The target, a STAS domain-containing protein from Micromonosporaceae: MTAATVDIGTHSDGTVIIAPHGDLGDDDAVDLRRTLIQAIRHTRPLRLVLDLGDVGELDPINLGTLAAACHLGDDHQVAVFLDHPRPEVANRLTAAGVPAHRMRHII

The starting design, an 83-residue minibinder: MSEEKKKKVQELGRESSRLDEELLSKGIATYEELDKIGQIVPDLIIARYATTDKELKKILEEKIIKAYEQEVEALKKILKENN

The predicted pose of the binder on its target:
């Protein structure tokens, strides 16, 4: 069993960085959701960056969770950015309705 | 989601954040209790973005608004009952 790992950090300017690593399958969705909701609703940094540079395969629930983070951030005044998505991930996020300005540095 | 609905959910989200902060600062609720009360909204939002069915998306949008309203009402009730 290969659950994805998630690194969490905070830059000196208060930006929270969440970096999942590996494939995000259905077994990872609960932990990803919990991590993102805690950051957006309770920590509430001005900026939250999801570094997707080491993210491989995504099931629909995890994809929906990433898109939902952008929406939930707007609701709670947290600017959410999705950094370094692979092109196919960026295309799926766009199709799900994520605005282009939330996706940065597509690799 | 229409501009009107986006404005409504943002207003509700701001209000739920304010209520969460007040309940925490007064020691009335814990993060765990607030997460329980607030778990429906994020689940509906996730579902909205995970589906490709346009009619289901519209249904979920309405459910998100209602869930937010119910969350805010529940938080207000807890605050009133503990003040």
């Amino acid at each position: 069993m290969t659950a994805a790992t998630v690194d969490i950090g905070t830059h000196s300017d208060g930006t929270v960085i969440i970096a999942p690593h590996g494939d995000l399958g259905d077994d990872d969705a609960v932990d990803l959701r919990r991590t993102l909701i805690q950051a957006i609703r309770h920590t509430r940094p001005l900026r939250l960056v999801l570094d997707l540079g080491d993210v491989g395969e995504l099931d629909p629930i995890n994809l929906g969770t990433l898109a939902a983070a952008c929406h939930l951030g707007d609701d709670h005044q947290v600017a959410v950015f999705l950094d370094h998505p692979r092109p196919e991930v960026a295309n799926r996020l766009t199709a799900a309705g994520v605005p282009a300005h939330r996706m940065r540095h597509i690799i | 989601m229409s501009e009107e609905k986006k404005k409504k959910v943002q207003e509700l989200g701001r209000e739920s954040s304010r209520l969460d902060e007040e309940l925490l600062s007064k020691g009335i609720a814990t993060y765990e209790e607030l997460d329980k009360i607030g778990q429906i909204v994020p689940d509906l939002i996730i579902a909205r973005y995970a589906t490709t069915d346009k009619e289901l998306k519209k249904i979920l949008e309405e459910k998100i608004i209602k869930a937010y309203e119910q969350e805010v009402e529940a938080l207000k009730k807890i605050l009133k009952e503990n003040n």

The site was mostly helical. Target residues I61, G64, T65, A67 and A68 formed a largely nonpolar patch beneath binder helix 2. The more polar part included the target's R33, R41, H42, R44, H71, D75 and H76, and drew contacts from all three binder helices.

Nothing here was measured: both the structures and the effects on binding came from structure prediction. Each variant was compared with the working design, meaning the best one up to that point.

## Variant 1: A50E

Binder A50, in helix 2, rested against target I61. The swap to glutamate scored far below the starting design. No reliable binding pose emerged, probably because a long, charged side chain was a poor match for this nonpolar spot.

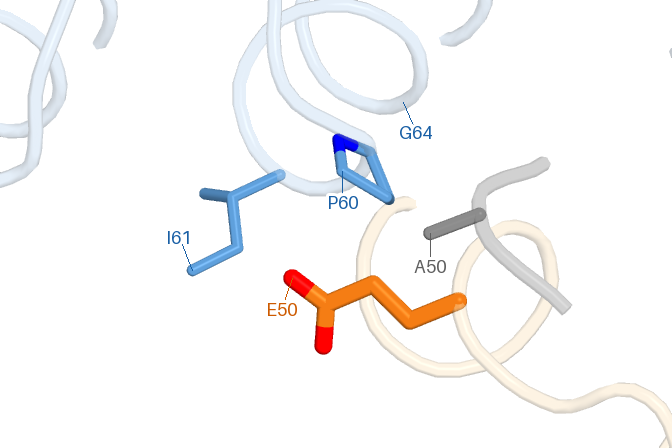
A50E near target P60, I61 and G64, with the old side chain in gray, the new one in orange and target residues in blue. In every panel, a dashed line is a polar contact in that particular model; only those that persist from model to model count as bonds in the text.

## Variant 2: G13K

In helix 1, binder G13 hydrogen-bonded through its backbone to target H76. Lysine here was expected to reduce affinity. K13 formed a salt bridge with target D75, but binder S17 lost its hydrogen bond to target H76, and binder E71 its bridge to target R41. The added bulk may have disturbed the close approach that glycine allowed.

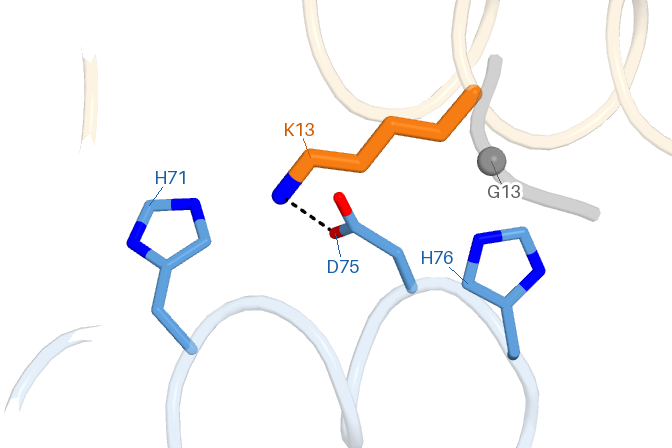
G13K with target H71, D75 and H76.

## Variant 3: Y49F

Binder Y49, in helix 2, lay across target G64, A67, A68, H71 and A96 and hydrogen-bonded to H71. Phenylalanine, the same ring without the hydroxyl, scored below the working design. The hydrogen bond and the G64 contact disappeared, and binder I45 came away from target H71. The hydroxyl may have helped seat the ring.

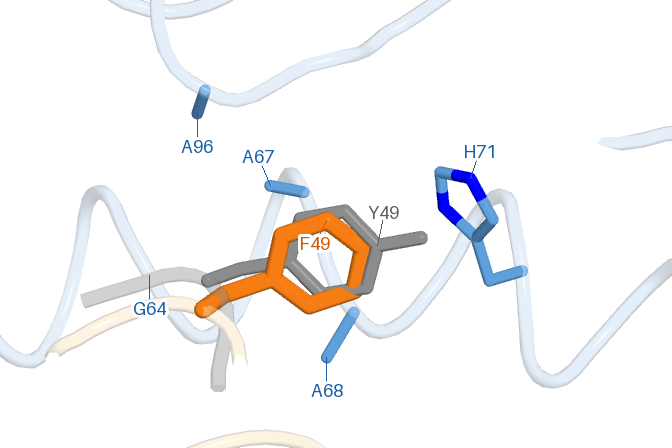
Y49F with target G64, A67, A68, H71 and A96.

## Variant 4: G13D

This swap put aspartate in place of binder G13, whose backbone bonded to target H76. A large drop in affinity was predicted, and the binder could not be placed with confidence. As with lysine, crowding was a likely cause, perhaps compounded here by repulsion from target D75.

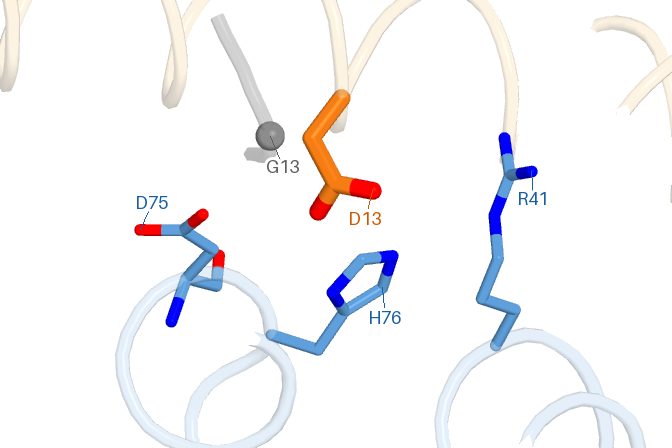
G13D with target R41, D75 and H76.

## Variant 5: Y49M

Flexible methionine replaced the binder tyrosine that covered the nonpolar patch and bonded to target H71. The variant scored far below the working design. Without a dependable pose, there were no contacts to explain why, though hydrophobic character alone seemed insufficient here.

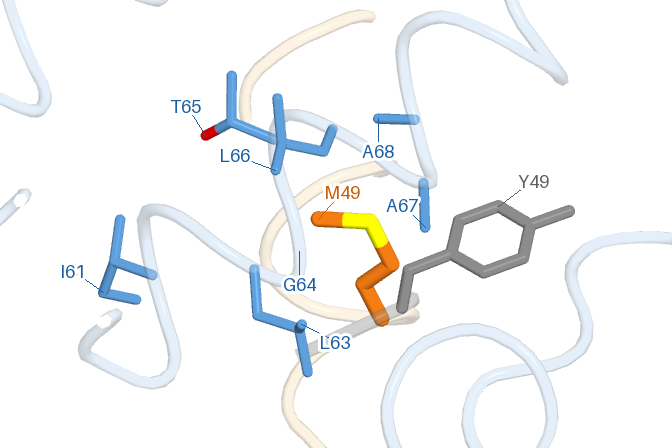
Y49M laid onto the earlier design's pose, with target I61 and L63 through A68.

## Variant 6: E21D

Binder E21, in helix 1, formed a salt bridge with R44 in a target loop. Shortening it to aspartate was expected to enhance affinity greatly, and this variant became the working design.

D21 made the same bridge, so the contacts alone did not explain the gain. With one fewer methylene, aspartate may have held the charge at a better distance or given up less freedom on binding.

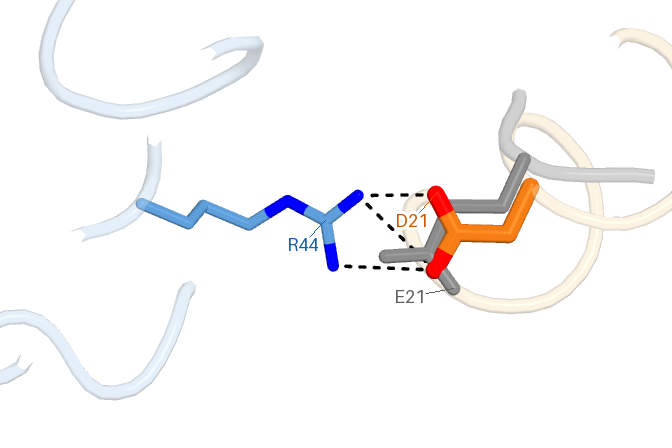
E21D beside target R44.

## Variant 7: I46Q

From helix 2, binder I46 nestled against target R33, T65 and A68. With glutamine there, the design fell far below the working design and had no well-defined pose. The likely cost was trading a branched hydrocarbon for an amide, which needs hydrogen-bond partners once shielded from water.

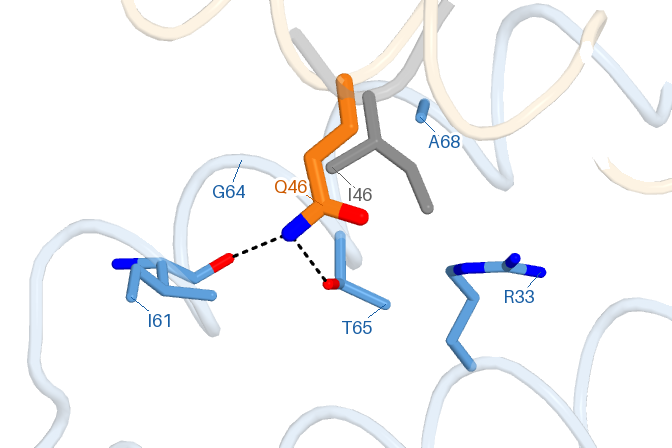
I46Q with target R33, I61, G64, T65 and A68.

## Variant 8: P42D

Binder P42 sat within helix 2, in contact with target I37. Aspartate scored above the working design and was carried forward alongside E21D.

D42 kept the I37 contact and lay against target R41, forming a salt bridge with it, while binder D20 lost its own bridge to that arginine. Position 42 may have been the better place from which to engage R41. Removing proline, which lacks a backbone NH, could also have helped the helix.

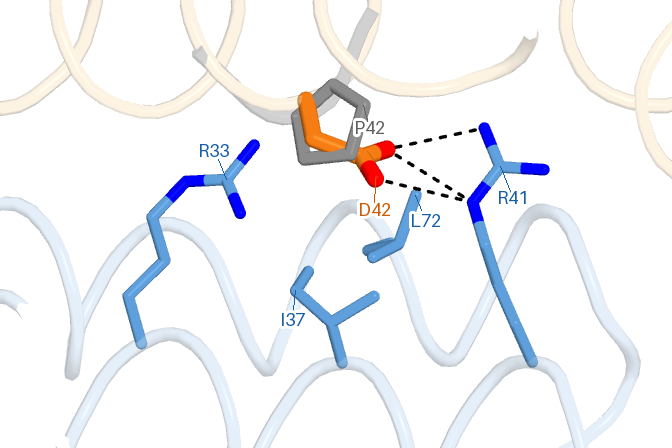
P42D with target R33, I37, R41 and L72.

## Variant 9: D42Y

The binder's new D42, touching target I37 and bridging to R41, was swapped for tyrosine. This was expected to reduce affinity sharply. Y42 reached target R33, I37 and L72 and hydrogen-bonded to R41, and binder D20 regained its bridge. The contacts gave no obvious reason for the loss, although the ring may have been too bulky to fit comfortably.

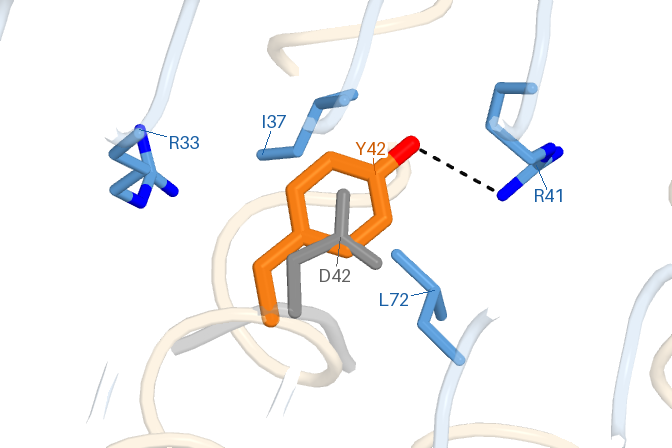
D42Y with target R33, I37, R41 and L72.

## Variant 10: E71M

Binder E71 reached from helix 3 to form a salt bridge with target R41. Methionine scored far below the working design. It only grazed R41, and other contacts went too: binder G13 with target H76, binder I45 with target H71, and the packing of binder Y68 against target D75. The bridge probably helped hold the wider interface in register.

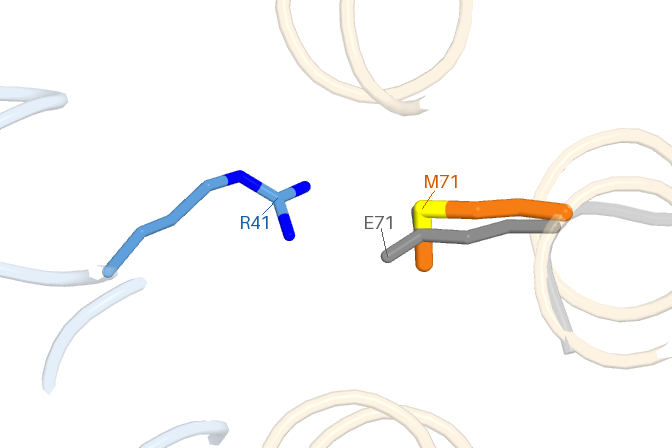
E71M beside target R41.

## Variant 11: V9T

Binder V9, in helix 1, made only glancing contact with target H71 and D75. The swap to threonine was expected to enhance affinity, and it joined E21D and P42D in the working design.

T9 hydrogen-bonded to both residues, and binder Q10 gained a backbone hydrogen bond to target D75. Threonine has nearly the shape of valine, so it likely supplied a partner for these polar groups without needing more room.

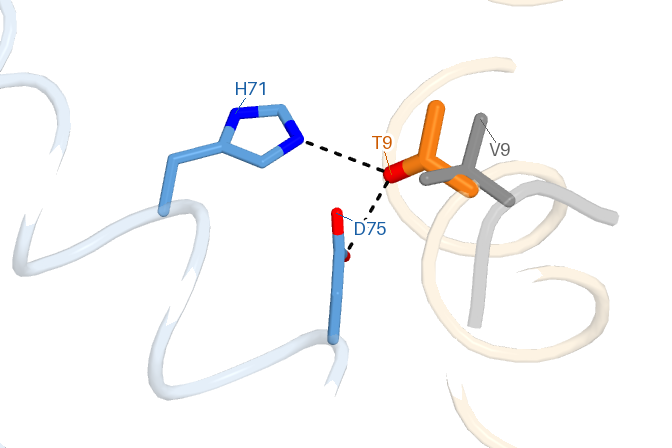
V9T with target H71 and D75.

## Variant 12: A50T

Threonine replaced binder A50, next to target I61. Predicted affinity was essentially unchanged, and alanine stayed. T50 kept the I61 contact, while binder Y68 picked up a hydrogen bond to target H76. Set beside A50E, this suggested room for a small neutral residue but not a longer, charged one.

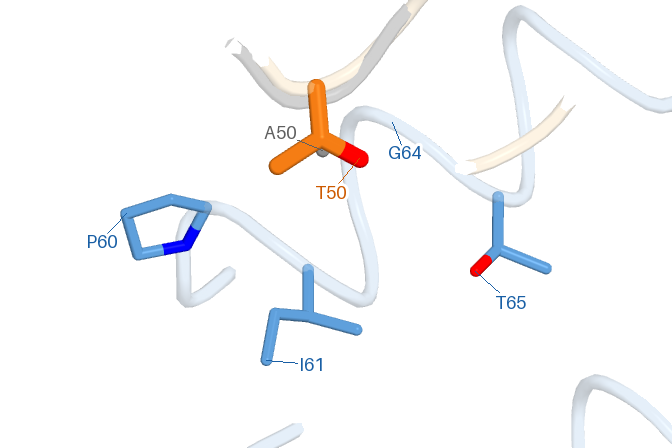
A50T with target P60, I61, G64 and T65.

## Variant 13: Y49A

By now binder Y49 covered target G64, A67, A68 and H71, still hydrogen-bonding to the histidine. Cutting it back to alanine scored about level with the working design, which kept tyrosine.

A49 still touched G64, A67 and A68, although binder T9 lost its bond to target H71, Q10 its bond to target D75, and A50 its contact with target I61. Those losses left the tie unexplained. A methyl group might offer another way to fit this patch, but the phenylalanine and methionine swaps were made in an earlier design, which limited the comparison.

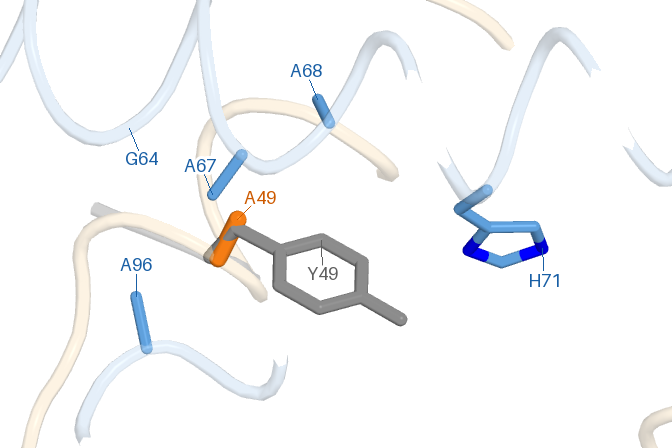
Y49A with target G64, A67, A68, H71 and A96.

## Variant 14: D42N

Binder D42, against target I37 and paired with R41, was changed to its neutral counterpart, asparagine. No real shift in affinity was expected, and aspartate was retained. N42 still touched I37 and now hydrogen-bonded to R41, while binder Y68 gained a bond to target H76. Together with the proline and tyrosine results, this implied that a compact polar group mattered more than charge.

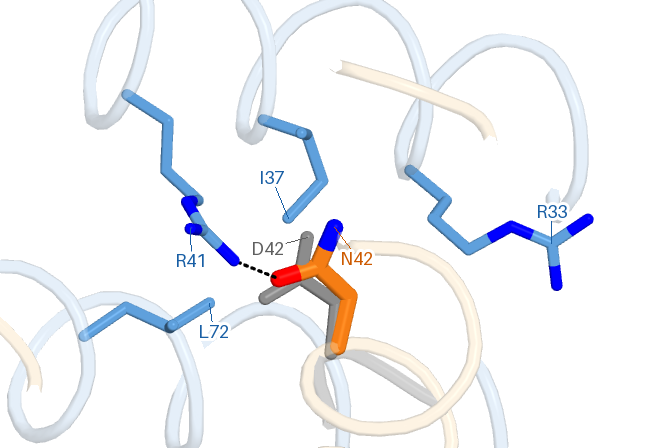
D42N with target R33, I37, R41 and L72.

## Variant 15: S25A

Binder S25, in helix 1, had no lasting contact with the target. Alanine scored on a par with the working design and was not adopted. It made no consistent contact either, so the position probably lay outside the interface.

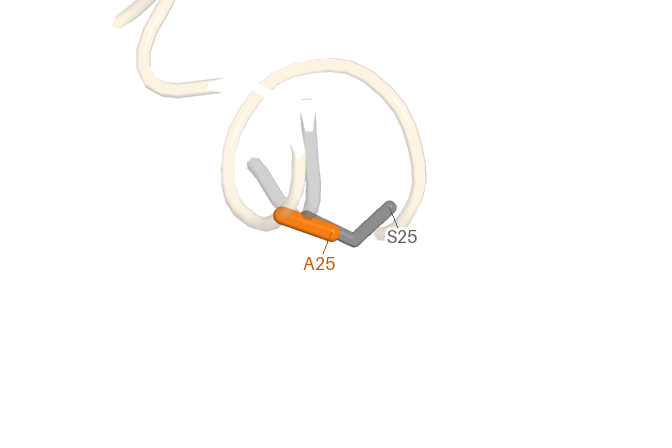
S25A, with no target residue close enough to be drawn.

## Variant 16: R48A

In helix 2, binder R48 just brushed target A96. Swapping it for alanine left predicted affinity about where it was, and arginine remained. A48 had no persistent target contact, suggesting that the long side chain had contributed little.

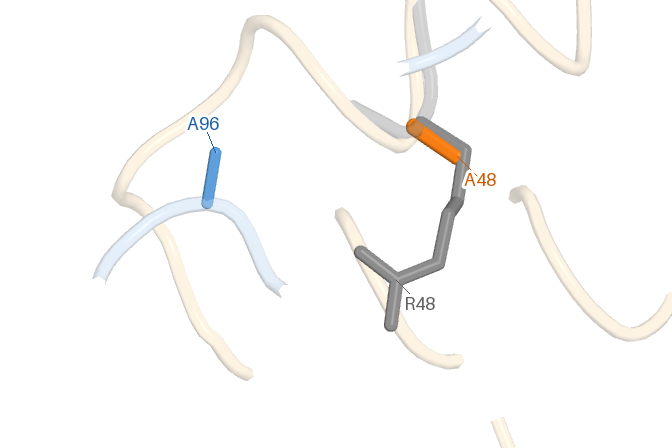
R48A near target A96.

## Variant 17: Y49E

Glutamate took the place of binder Y49 over target G64, A67, A68 and H71. The result scored below the working design. E49 touched the same residues but lacked the hydrogen bond to H71. Binder M1 and T9 also lost their interactions with that histidine, and Q10 its bond to target D75. A carboxylate was probably costly to strip of water against so nonpolar a surface.

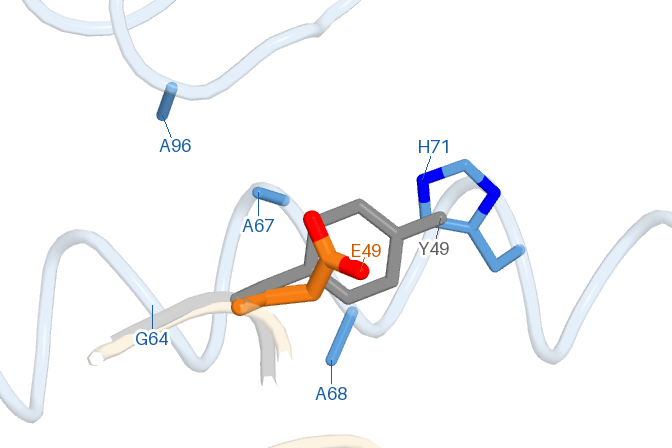
Y49E with target G64, A67, A68, H71 and A96.

## Variant 18: D21P

Binder D21, the salt-bridge partner of target R44, was swapped for proline. The change was expected to reduce affinity severely, and no trustworthy pose was found. Proline removed the charge and may also have distorted helix 1; this variant could not separate the two effects.

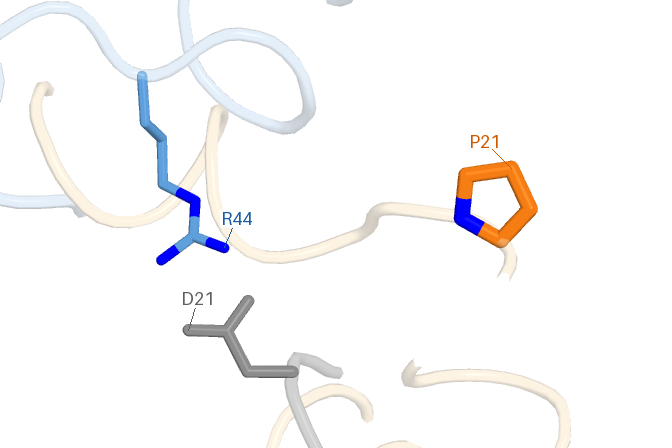
D21P laid onto the earlier design's pose, with target R44.

## Variant 19: Q39L

Binder Q39, in helix 2, had only marginal contact with target R33 in the working design. Leucine scored about the same and was not carried forward. L39 made a backbone hydrogen bond to R33, as glutamine had in the starting design, so the side chain's identity seemed to matter little.

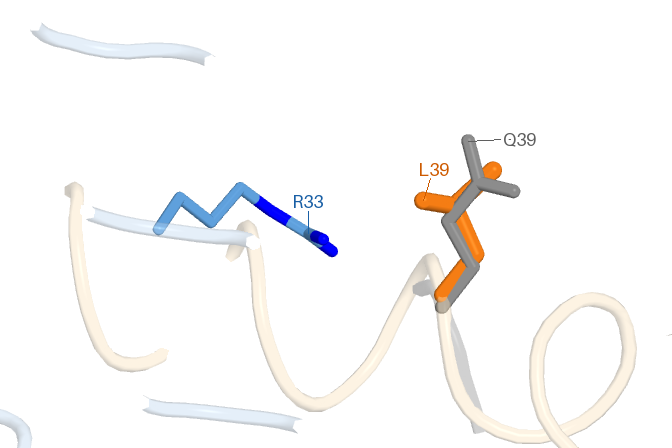
Q39L beside target R33.

## The final design

The best design overall carried V9T, E21D and P42D. It scored far above the start, and its interface was predicted with confidence.

Its sequence: MSEEKKKKTQELGRESSRLDDELLSKGIATYEELDKIGQIVDDLIIARYATTDKELKKILEEKIIKAYEQEVEALKKILKENN

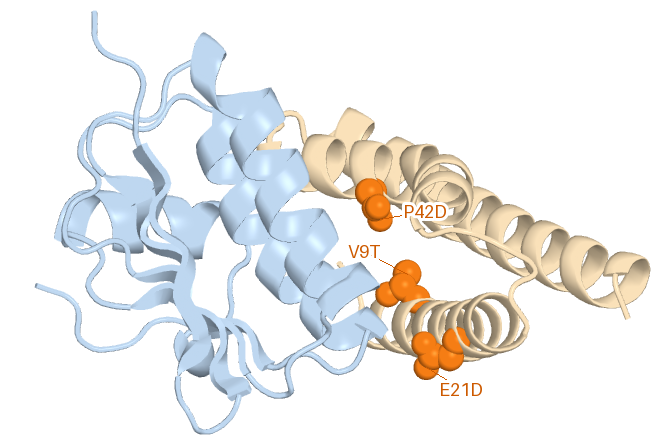
The whole final complex, with the target in pale blue, the binder in pale orange and side chains that differ from the start as orange spheres.

## What this target wanted from a binder

On the polar side of the site, the predictions favored closely fitted partners for the target's arginines: aspartate at binder position 21 for R44, and glutamate at 71 plus a compact aspartate or asparagine at 42 for R41. Near target H71, D75 and H76, they favored threonine at binder position 9 and glycine at 13. The final model also paired binder S17 with target H76, D35 with target H42, D43 with target R33 and Y68 with target D75, though no swap tested those positions.

Over the nonpolar patch, the predictions favored hydrophobic isoleucine at binder position 46, a small neutral alanine or threonine at 50, and tyrosine or alanine at 49. Binder positions 25, 39 and 48 each tolerated the one swap tried.

The binder changes to avoid, by these predictions, were lysine or aspartate at 13, proline at 21 or 42, a bulky tyrosine at 42, a polar glutamine at 46, phenylalanine or methionine at 49, glutamate at 49 or 50, and loss of the acid at 71.